Substitutions in a nanobody designed against a bacterial DUF3343 domain-containing protein

An isoleucine exposed on a helix, with an arginine a turn to one side and a lysine a turn to the other, marked the site on the target, a bacterial DUF3343 domain-containing protein. All structures were computed, and every effect on binding was judged from a model's assessment of the predicted interface rather than measured.

Target sequence: MESNVLYLFKNTRAVILAQKSIIKLNLKCLIIPVPRTISSECGMCIETKKSNEELIDKTLDELGIYYHKK

Starting nanobody (VHH) sequence: QVQLVESGGGSVQPGGSLRLSCVVSGYTSSVNSTGWFRQVPGKGLEWVSGISVSTDYTYYADSVKGRFTISQDNAKNTVYLQMNSLKPEDTAMYYCAALTIDYEEETMIWYWGKGTQVTVSS

Predicted complex (target, then binder):
């Protein structure tokens, strides 16, 4: 089933570092505003295909970048 | 540093189609993604659709999925929004926007066009 996953981060720096690492893996993603249905807080998150999840998780964990998924 | 000029707005009947265009200029190498917000007067902005410059990953708000298609021609620095099966609730000012990333300063900045009006009415 679905095909997308959102990665949420504590701050702008984390979003940028994560996006940089995902692009280096040659994976597709997009920085989007956090949907209001998830949070009323301002901020940006990363949407990607769920098929990328395992590799992204491993990479972010190795880099010590804290994240939540939705 | 980044300028965006929209075109293609207008008035159509329900069920009609319009194609919006956005030409992006200036320091375009910093642009990570482009897309469209819309605003109904008296309501907040909605991120309608976006596209990654480098990867072609696309996003659509649920309200427009299946009806709107975003595309880009990076050789022309132009982004398109094909809007089909238009409804009165799609009436809004549509703004082209670009998200830039400065990797050295670790900042993100949005740049906006002045908007193009889309009106869907009988």
């Amino acid at each position: 089933m679905e095909s997308n996953v959102l990665y949420l981060f504590k701050n702008t720096r984390a979003v940028i570092l994560a996006q940089k690492s995902i692009i280096k893996l040659n994976l597709k993603c997009l920085i989007i505003p956090v949907p209001r249905t998830i949070s009323s807080e301002c901020g940006m998150c990363i949407e990607t295909k769920k098929s990328n999840e395992e590799l992204i998780d491993k990479t972010l964990d190795e880099l010590g970048i804290y994240y939540h998924k939705k | 540093q980044v300028q965006l000029v929209e075109s293609g707005g207008g008035s159509v009947q329900p069920g009609g189609s319009l194609r919006l265009s956005c030409v992006v200029s200036g320091y375009t190498s910093s642009v990570n993604s482009t897309g469209w917000f819309r605003q109904v007067p008296g309501k907040g902005l909605e991120w309608v659709s976006g596209i990654s410059v480098s990867t072609d990953y696309t996003y659509y708000a649920d309200s427009v999925k299946g009806r709107f298609t975003i595309s880009q021609d990076n050789a022309k620095n132009t982004v398109y929004l094909q809007m089909n099966s238009l409804k009165p609730e799609d009436t809004a000012m549509y703004y082209c926007a670009a998200l830039t990333i400065d990797y050295e300063e670790e900042t993100m900045i949005w740049y906006w066009g002045k908007g193009t009006q889309v009106t869907v009415s009988s």

Residues were numbered sequentially along each chain, without an antibody numbering scheme. That isoleucine, target I16, was covered by I101, Y103 and M108 of the binder's CDR3, while binder E106 formed a salt bridge with target R13. In CDR2, Y57 lay across the target's strands and hydrogen bonded to its N4 and E47. Framework residues F37 and W47 rested against target P33. Each step introduced substitutions into the parent sequence, the best binder design up to that point.

Step 1 combined T55->V with Y57->G and ranked lower than the parent sequence. Binder Y57 had lain against target K28 to L30 and E47 to K49, whereas glycine only grazed K28 and lost the tyrosine's hydrogen bonds. V55 added contact with target I23 and L27, and binder Y59 shifted from target I32 to C29 and L30. These adjustments apparently could not replace the aromatic ring.

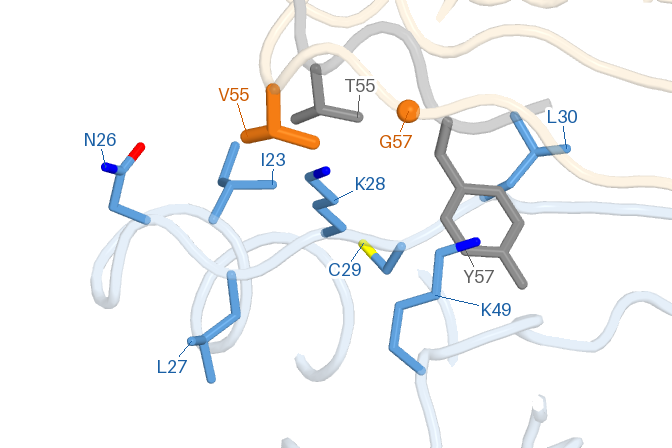
Binder Y57->G and T55->V near target I23, K28 and L30, with old side chains in gray, new ones in orange and target residues in blue. These views use one predicted model apiece and draw its polar contacts as dashes; some don't hold up in repeat predictions, and the text doesn't count them.

In step 2, T107->I and I109->Y left the ranking about the same. Both threonine and isoleucine at CDR3 position 107 only brushed target T12 and I16, and neither residue at 109 met the target consistently. The added hydrophobic surface probably had little to bury against, and it was not kept.

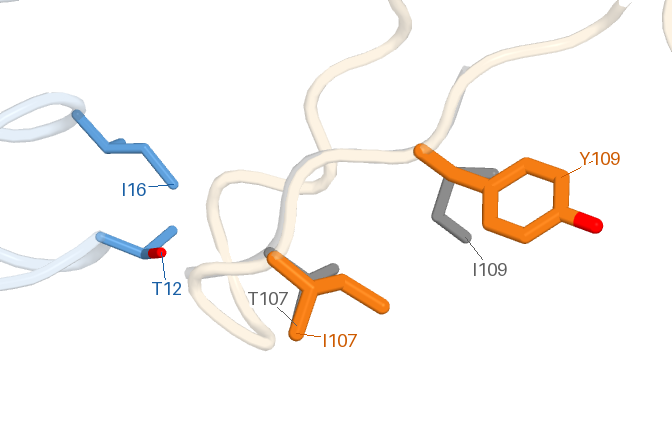
Binder T107->I and I109->Y with target T12 and I16.

The CDR1 substitutions N32->P and S33->T, in step 3, ranked about level with the parent sequence. Both original residues had made only glancing contact. Proline settled against target I31, while threonine met target L30 and hydrogen bonded to the I31 backbone. The closer contacts brought no evident benefit, and the parent sequence stood.

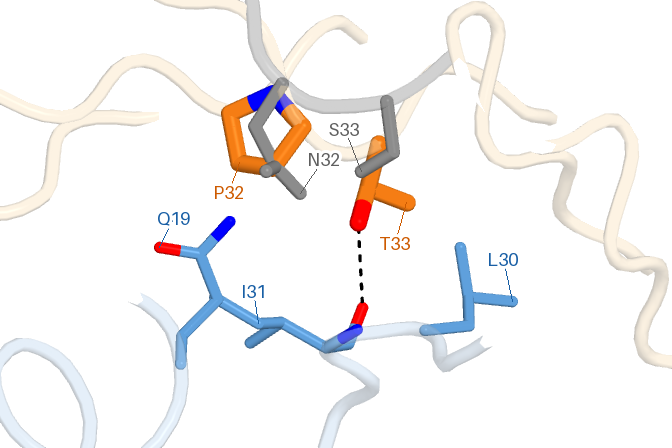
Binder N32->P and S33->T beside target Q19, L30 and I31.

With Y57->L and Y103->L, the step 4 design was expected to be a far weaker binder. It could not be placed reliably on the target, so only the old contacts offered clues. Leucine could supply neither the hydrogen bonds of Y57 to target N4 and E47 nor that of Y103 to target Q19. Either tyrosine, or both, may have been missed.

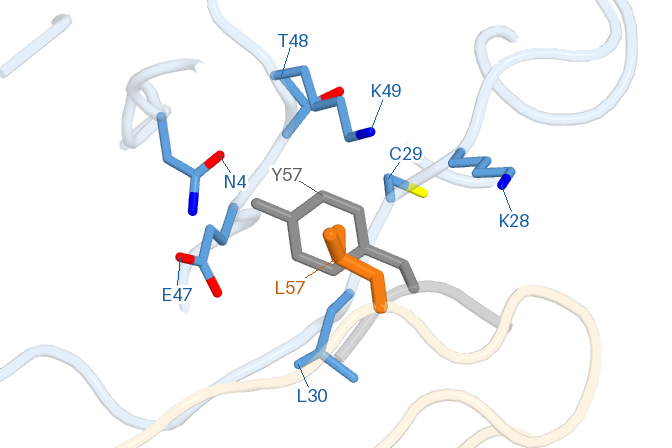
Binder Y57->L among target N4, L30, E47 and K49.

Step 5 paired T55->W with I101->S and ranked far lower. No dependable binding geometry emerged. Binder T55 had rested on target K28, and I101 on target I16. A bulky indole may have crowded the first site, or a small polar serine may have left the hydrophobic I16 poorly covered.

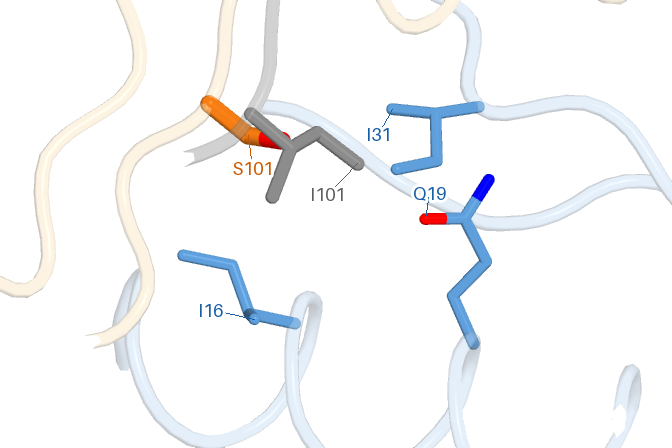
Binder I101->S near target I16, Q19 and I31.

Step 6 introduced I101->V and E106->L, and the design ranked higher. Valine preserved the contact with target I16. Leucine gave up the salt bridge to target R13 but still lay against that residue, and it also reached target I16 and L17. Covering this nonpolar face of the helix plausibly outweighed an exposed charge pair, although neither substitution was tested alone. Both entered the parent sequence.

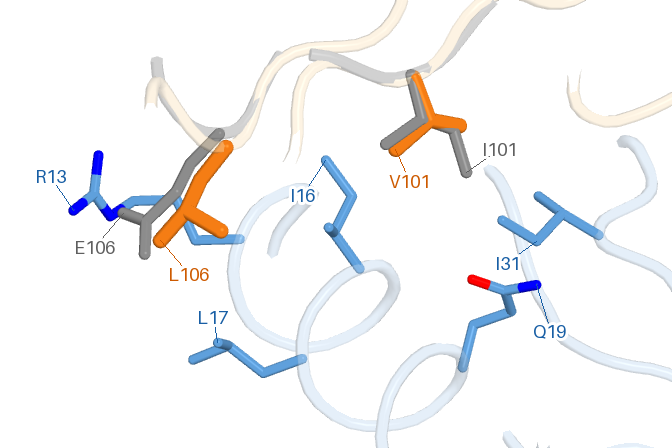
Binder E106->L and I101->V with target R13, I16, L17 and I31.

Y57->N and L106->D, in step 7, gave a design expected to bind far more weakly. Its position on the target was uncertain. Asparagine was probably too short to span the target strands as Y57 had, and aspartate put a charge where L106 had covered target I16 and L17. Any attraction to target R13 was apparently insufficient.

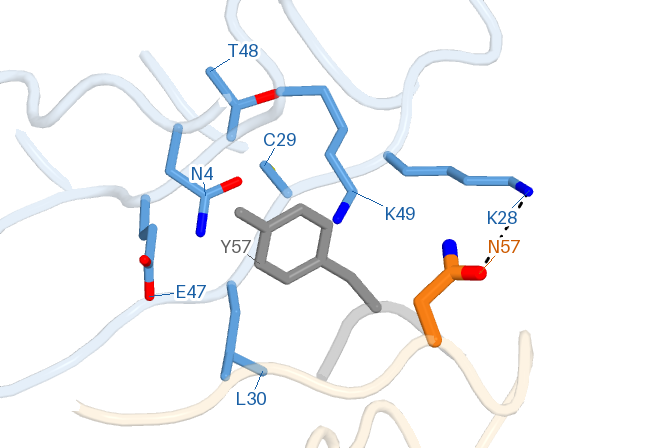
Binder Y57->N beside target N4, K28, L30 and E47.

Step 8 made I51->M, L99->W, E105->W and M108->H together and ranked far lower. The complex was too uncertain to show new contacts. Binder I51 and E105 had been peripheral, but L99 had touched target I31, and M108 had nestled among target T12, V15, I16, I31 and M44. A rigid, polar histidine or a large tryptophan may have fitted that mostly hydrophobic patch poorly, though no single cause was isolated.

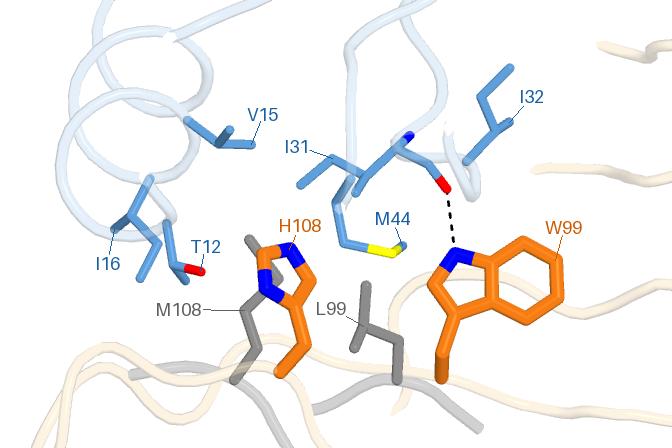
Binder M108->H and L99->W with target V15, I16, I31 and M44.

After T55->E and Y103->E in step 9, predicted binding was essentially unchanged. E55 lost contact with target K28, and E103 only skimmed target I16 and K20, without the hydrogen bond to Q19. However, binder N32 now bonded to target Q19 and binder D56 met target K28, which may have compensated. Neither glutamate was carried forward.

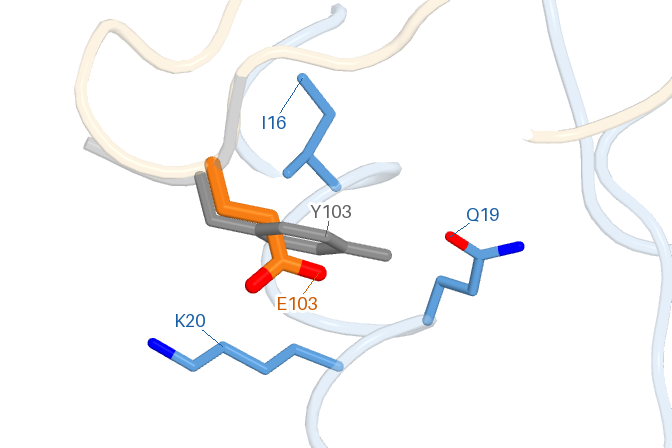
Binder Y103->E near target I16, Q19 and K20.

Step 10, comprising T34->I, S54->V, T55->D and I109->A, ranked above the parent sequence and replaced it. Aspartate lay against target K28 as threonine had, and its negative charge may have suited the lysine, although no salt bridge appeared. Position 54 lost a faint contact with target I23, while 34 and 109 had no consistent target partner before or after. The contacts did not clearly explain the gain.

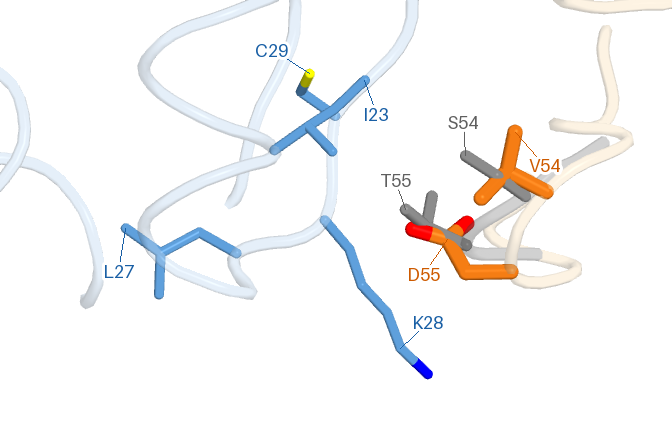
Binder T55->D and S54->V with target I23, L27, K28 and C29.

In step 11, S33->Y, I51->M, D55->Q and V101->M were expected to make a far weaker binder. Yet Y33 met target L30, Q55 reached target I23 and hydrogen bonded to the L27 and C29 backbone, and M101 extended to target Q19 and I31. M51 remained marginal, and binder Y59 gained a hydrogen bond to target N4. Against this, binder M108 lost target M44, and the charge at position 55 was gone. The larger side chains may have disturbed the fit, but the contacts did not account for so large a drop.

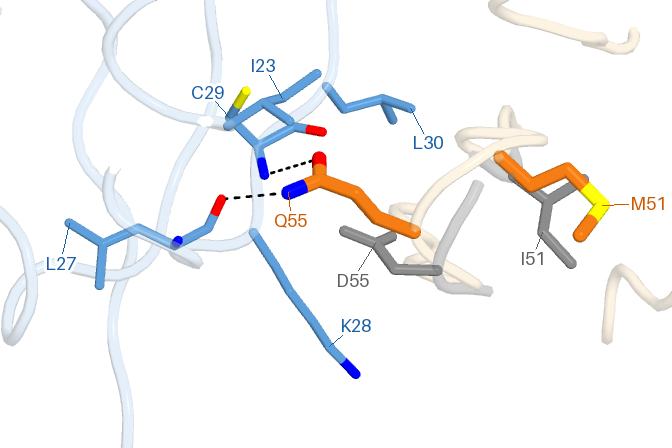
Binder D55->Q and I51->M near target I23, L27, K28, C29 and L30.

The step 12 design, carrying S33->R, G50->L, I51->S and Y59->N, ranked far lower. No credible arrangement of the complex was obtained. Binder S33, G50 and I51 had all bordered target L30, where arginine and leucine may have lacked room. Asparagine also removed the ring with which Y59, in this parent sequence, had covered target N4, I32 and E47.

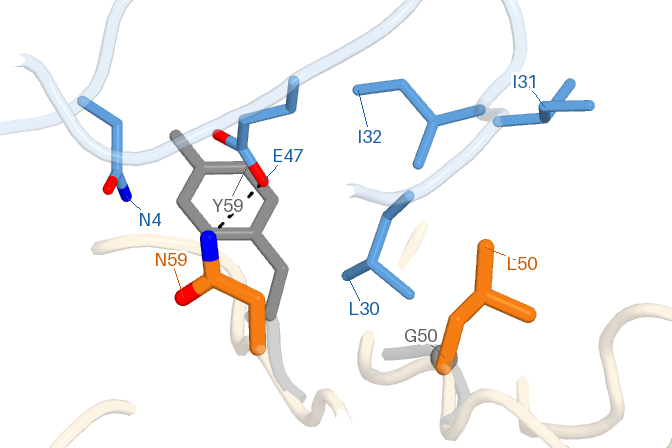
Binder Y59->N and G50->L with target N4, L30, I32 and E47.

N32->H and Y103->P lowered the ranking in step 13. Histidine sat more closely than asparagine, meeting target L30 and I31 and hydrogen bonding to the I31 backbone. Proline lost target Q19 and K20 and scarcely reached I16. New contacts from binder D55 to target K28 and binder L99 to target M44 did not suffice. Since the design with glutamate at 103 had held its rank, loss of tyrosine seemed an incomplete explanation; proline may have constrained CDR3, or histidine may have carried its own cost.

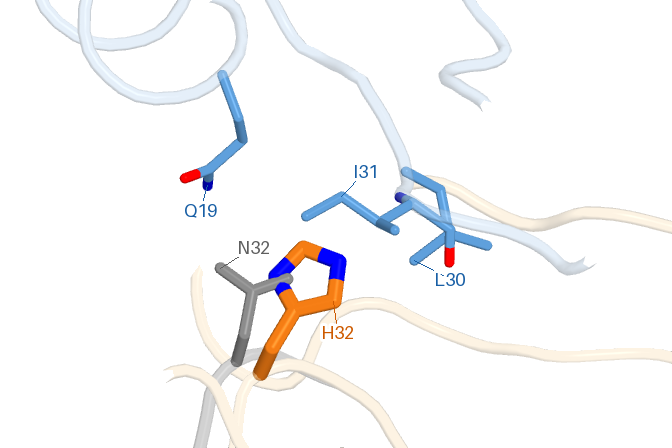
Binder N32->H beside target Q19, L30 and I31.

Step 14 joined D55->T to Y57->W, and the expected binding was far weaker. Tryptophan covered much the same target surface as tyrosine and kept a hydrogen bond to E47, though not to N4. Threonine stayed against target K28 and bonded to the C29 backbone, and binder V54 reached target I23. These contacts left the decline largely unexplained. Earlier parent sequences had tolerated T55, which cast suspicion on the larger ring without isolating it.

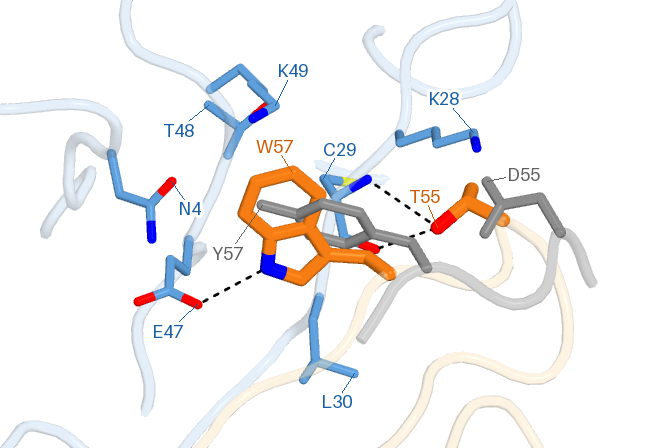
Binder Y57->W and D55->T among target N4, K28, C29 and E47.

With S52->G and T100->V, the step 15 design was expected to be a stronger binder and became the parent sequence. Serine had brushed target C29 and L30, glycine brushed only L30, and neither residue at 100 engaged the target steadily. Binder D55 gained a backbone hydrogen bond to target K28. Glycine may have let CDR2 settle more favorably, but an indirect effect of valine on CDR3 was also possible.

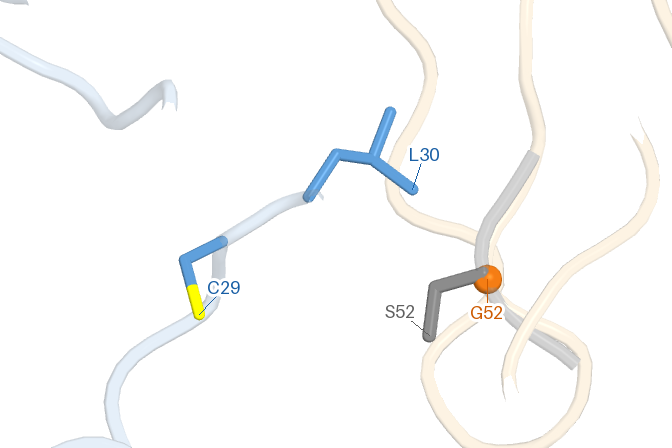
Binder S52->G near target C29 and L30.

Step 16 applied S33->R and L106->M and ranked far below the parent sequence. The binder's placement was unreliable. Methionine preserved the nonpolar character that leucine had presented to target R13, I16 and L17, whereas arginine brought bulk and charge where serine had just reached target L30. Crowding at binder position 33 would fit steps 11 and 12 as well, although it remained an inference.

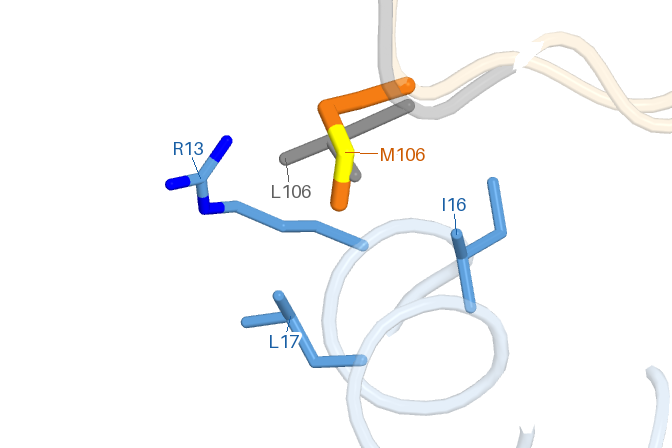
Binder L106->M with target R13, I16 and L17.

The best design overall came from step 15. It carried T34->I, S52->G, S54->V, T55->D, T100->V, I101->V, E106->L and I109->A, ranked far higher than the starting nanobody, and had a confidently predicted interface.

Final sequence: QVQLVESGGGSVQPGGSLRLSCVVSGYTSSVNSIGWFRQVPGKGLEWVSGIGVVDDYTYYADSVKGRFTISQDNAKNTVYLQMNSLKPEDTAMYYCAALVVDYEELTMAWYWGKGTQVTVSS

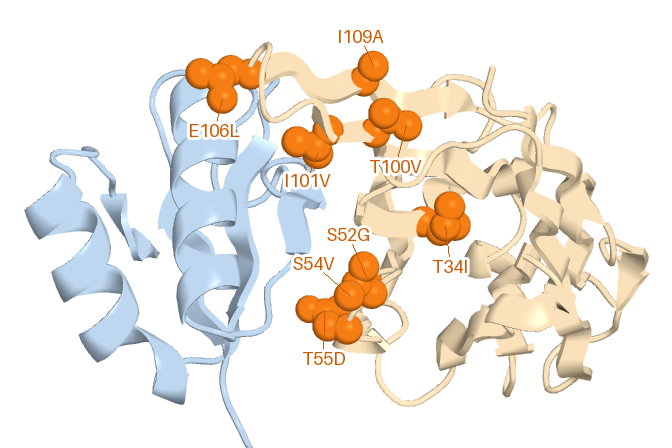
The whole final complex, with the target in pale blue, the binder in pale orange and side chains that differ from the start as orange spheres.

Taken together, the predictions favored a nonpolar CDR3 surface over the target's helix and neighboring strands. This meant leucine at binder position 106 against target R13, I16 and L17, valine or isoleucine at 101 against I16, and methionine at 108 between the helix and target I31 and M44, flanked by binder L99 and W110. Binder Y103 added a hydrogen bond to target Q19 but appeared more replaceable. On the strands, the predictions favored tyrosine at binder position 57, with its ring across the surface and a hydrogen bond to target E47, supported by binder Y59, F37 and W47 around target I32 and P33. The preferred CDR2 also had glycine at 52 and a short acidic residue at 55, beside target K28.

Because substitutions always came in groups, the cautions applied to patterns more than to single residues. The predictions disfavored designs that replaced binder Y57, put a large side chain at 33, placed proline at 103, or introduced serine at 101, aspartate at 106 or histidine at 108. They favored keeping the tyrosine on the strands and covering the helix with modestly sized hydrophobic side chains over simply adding bulk or contacts.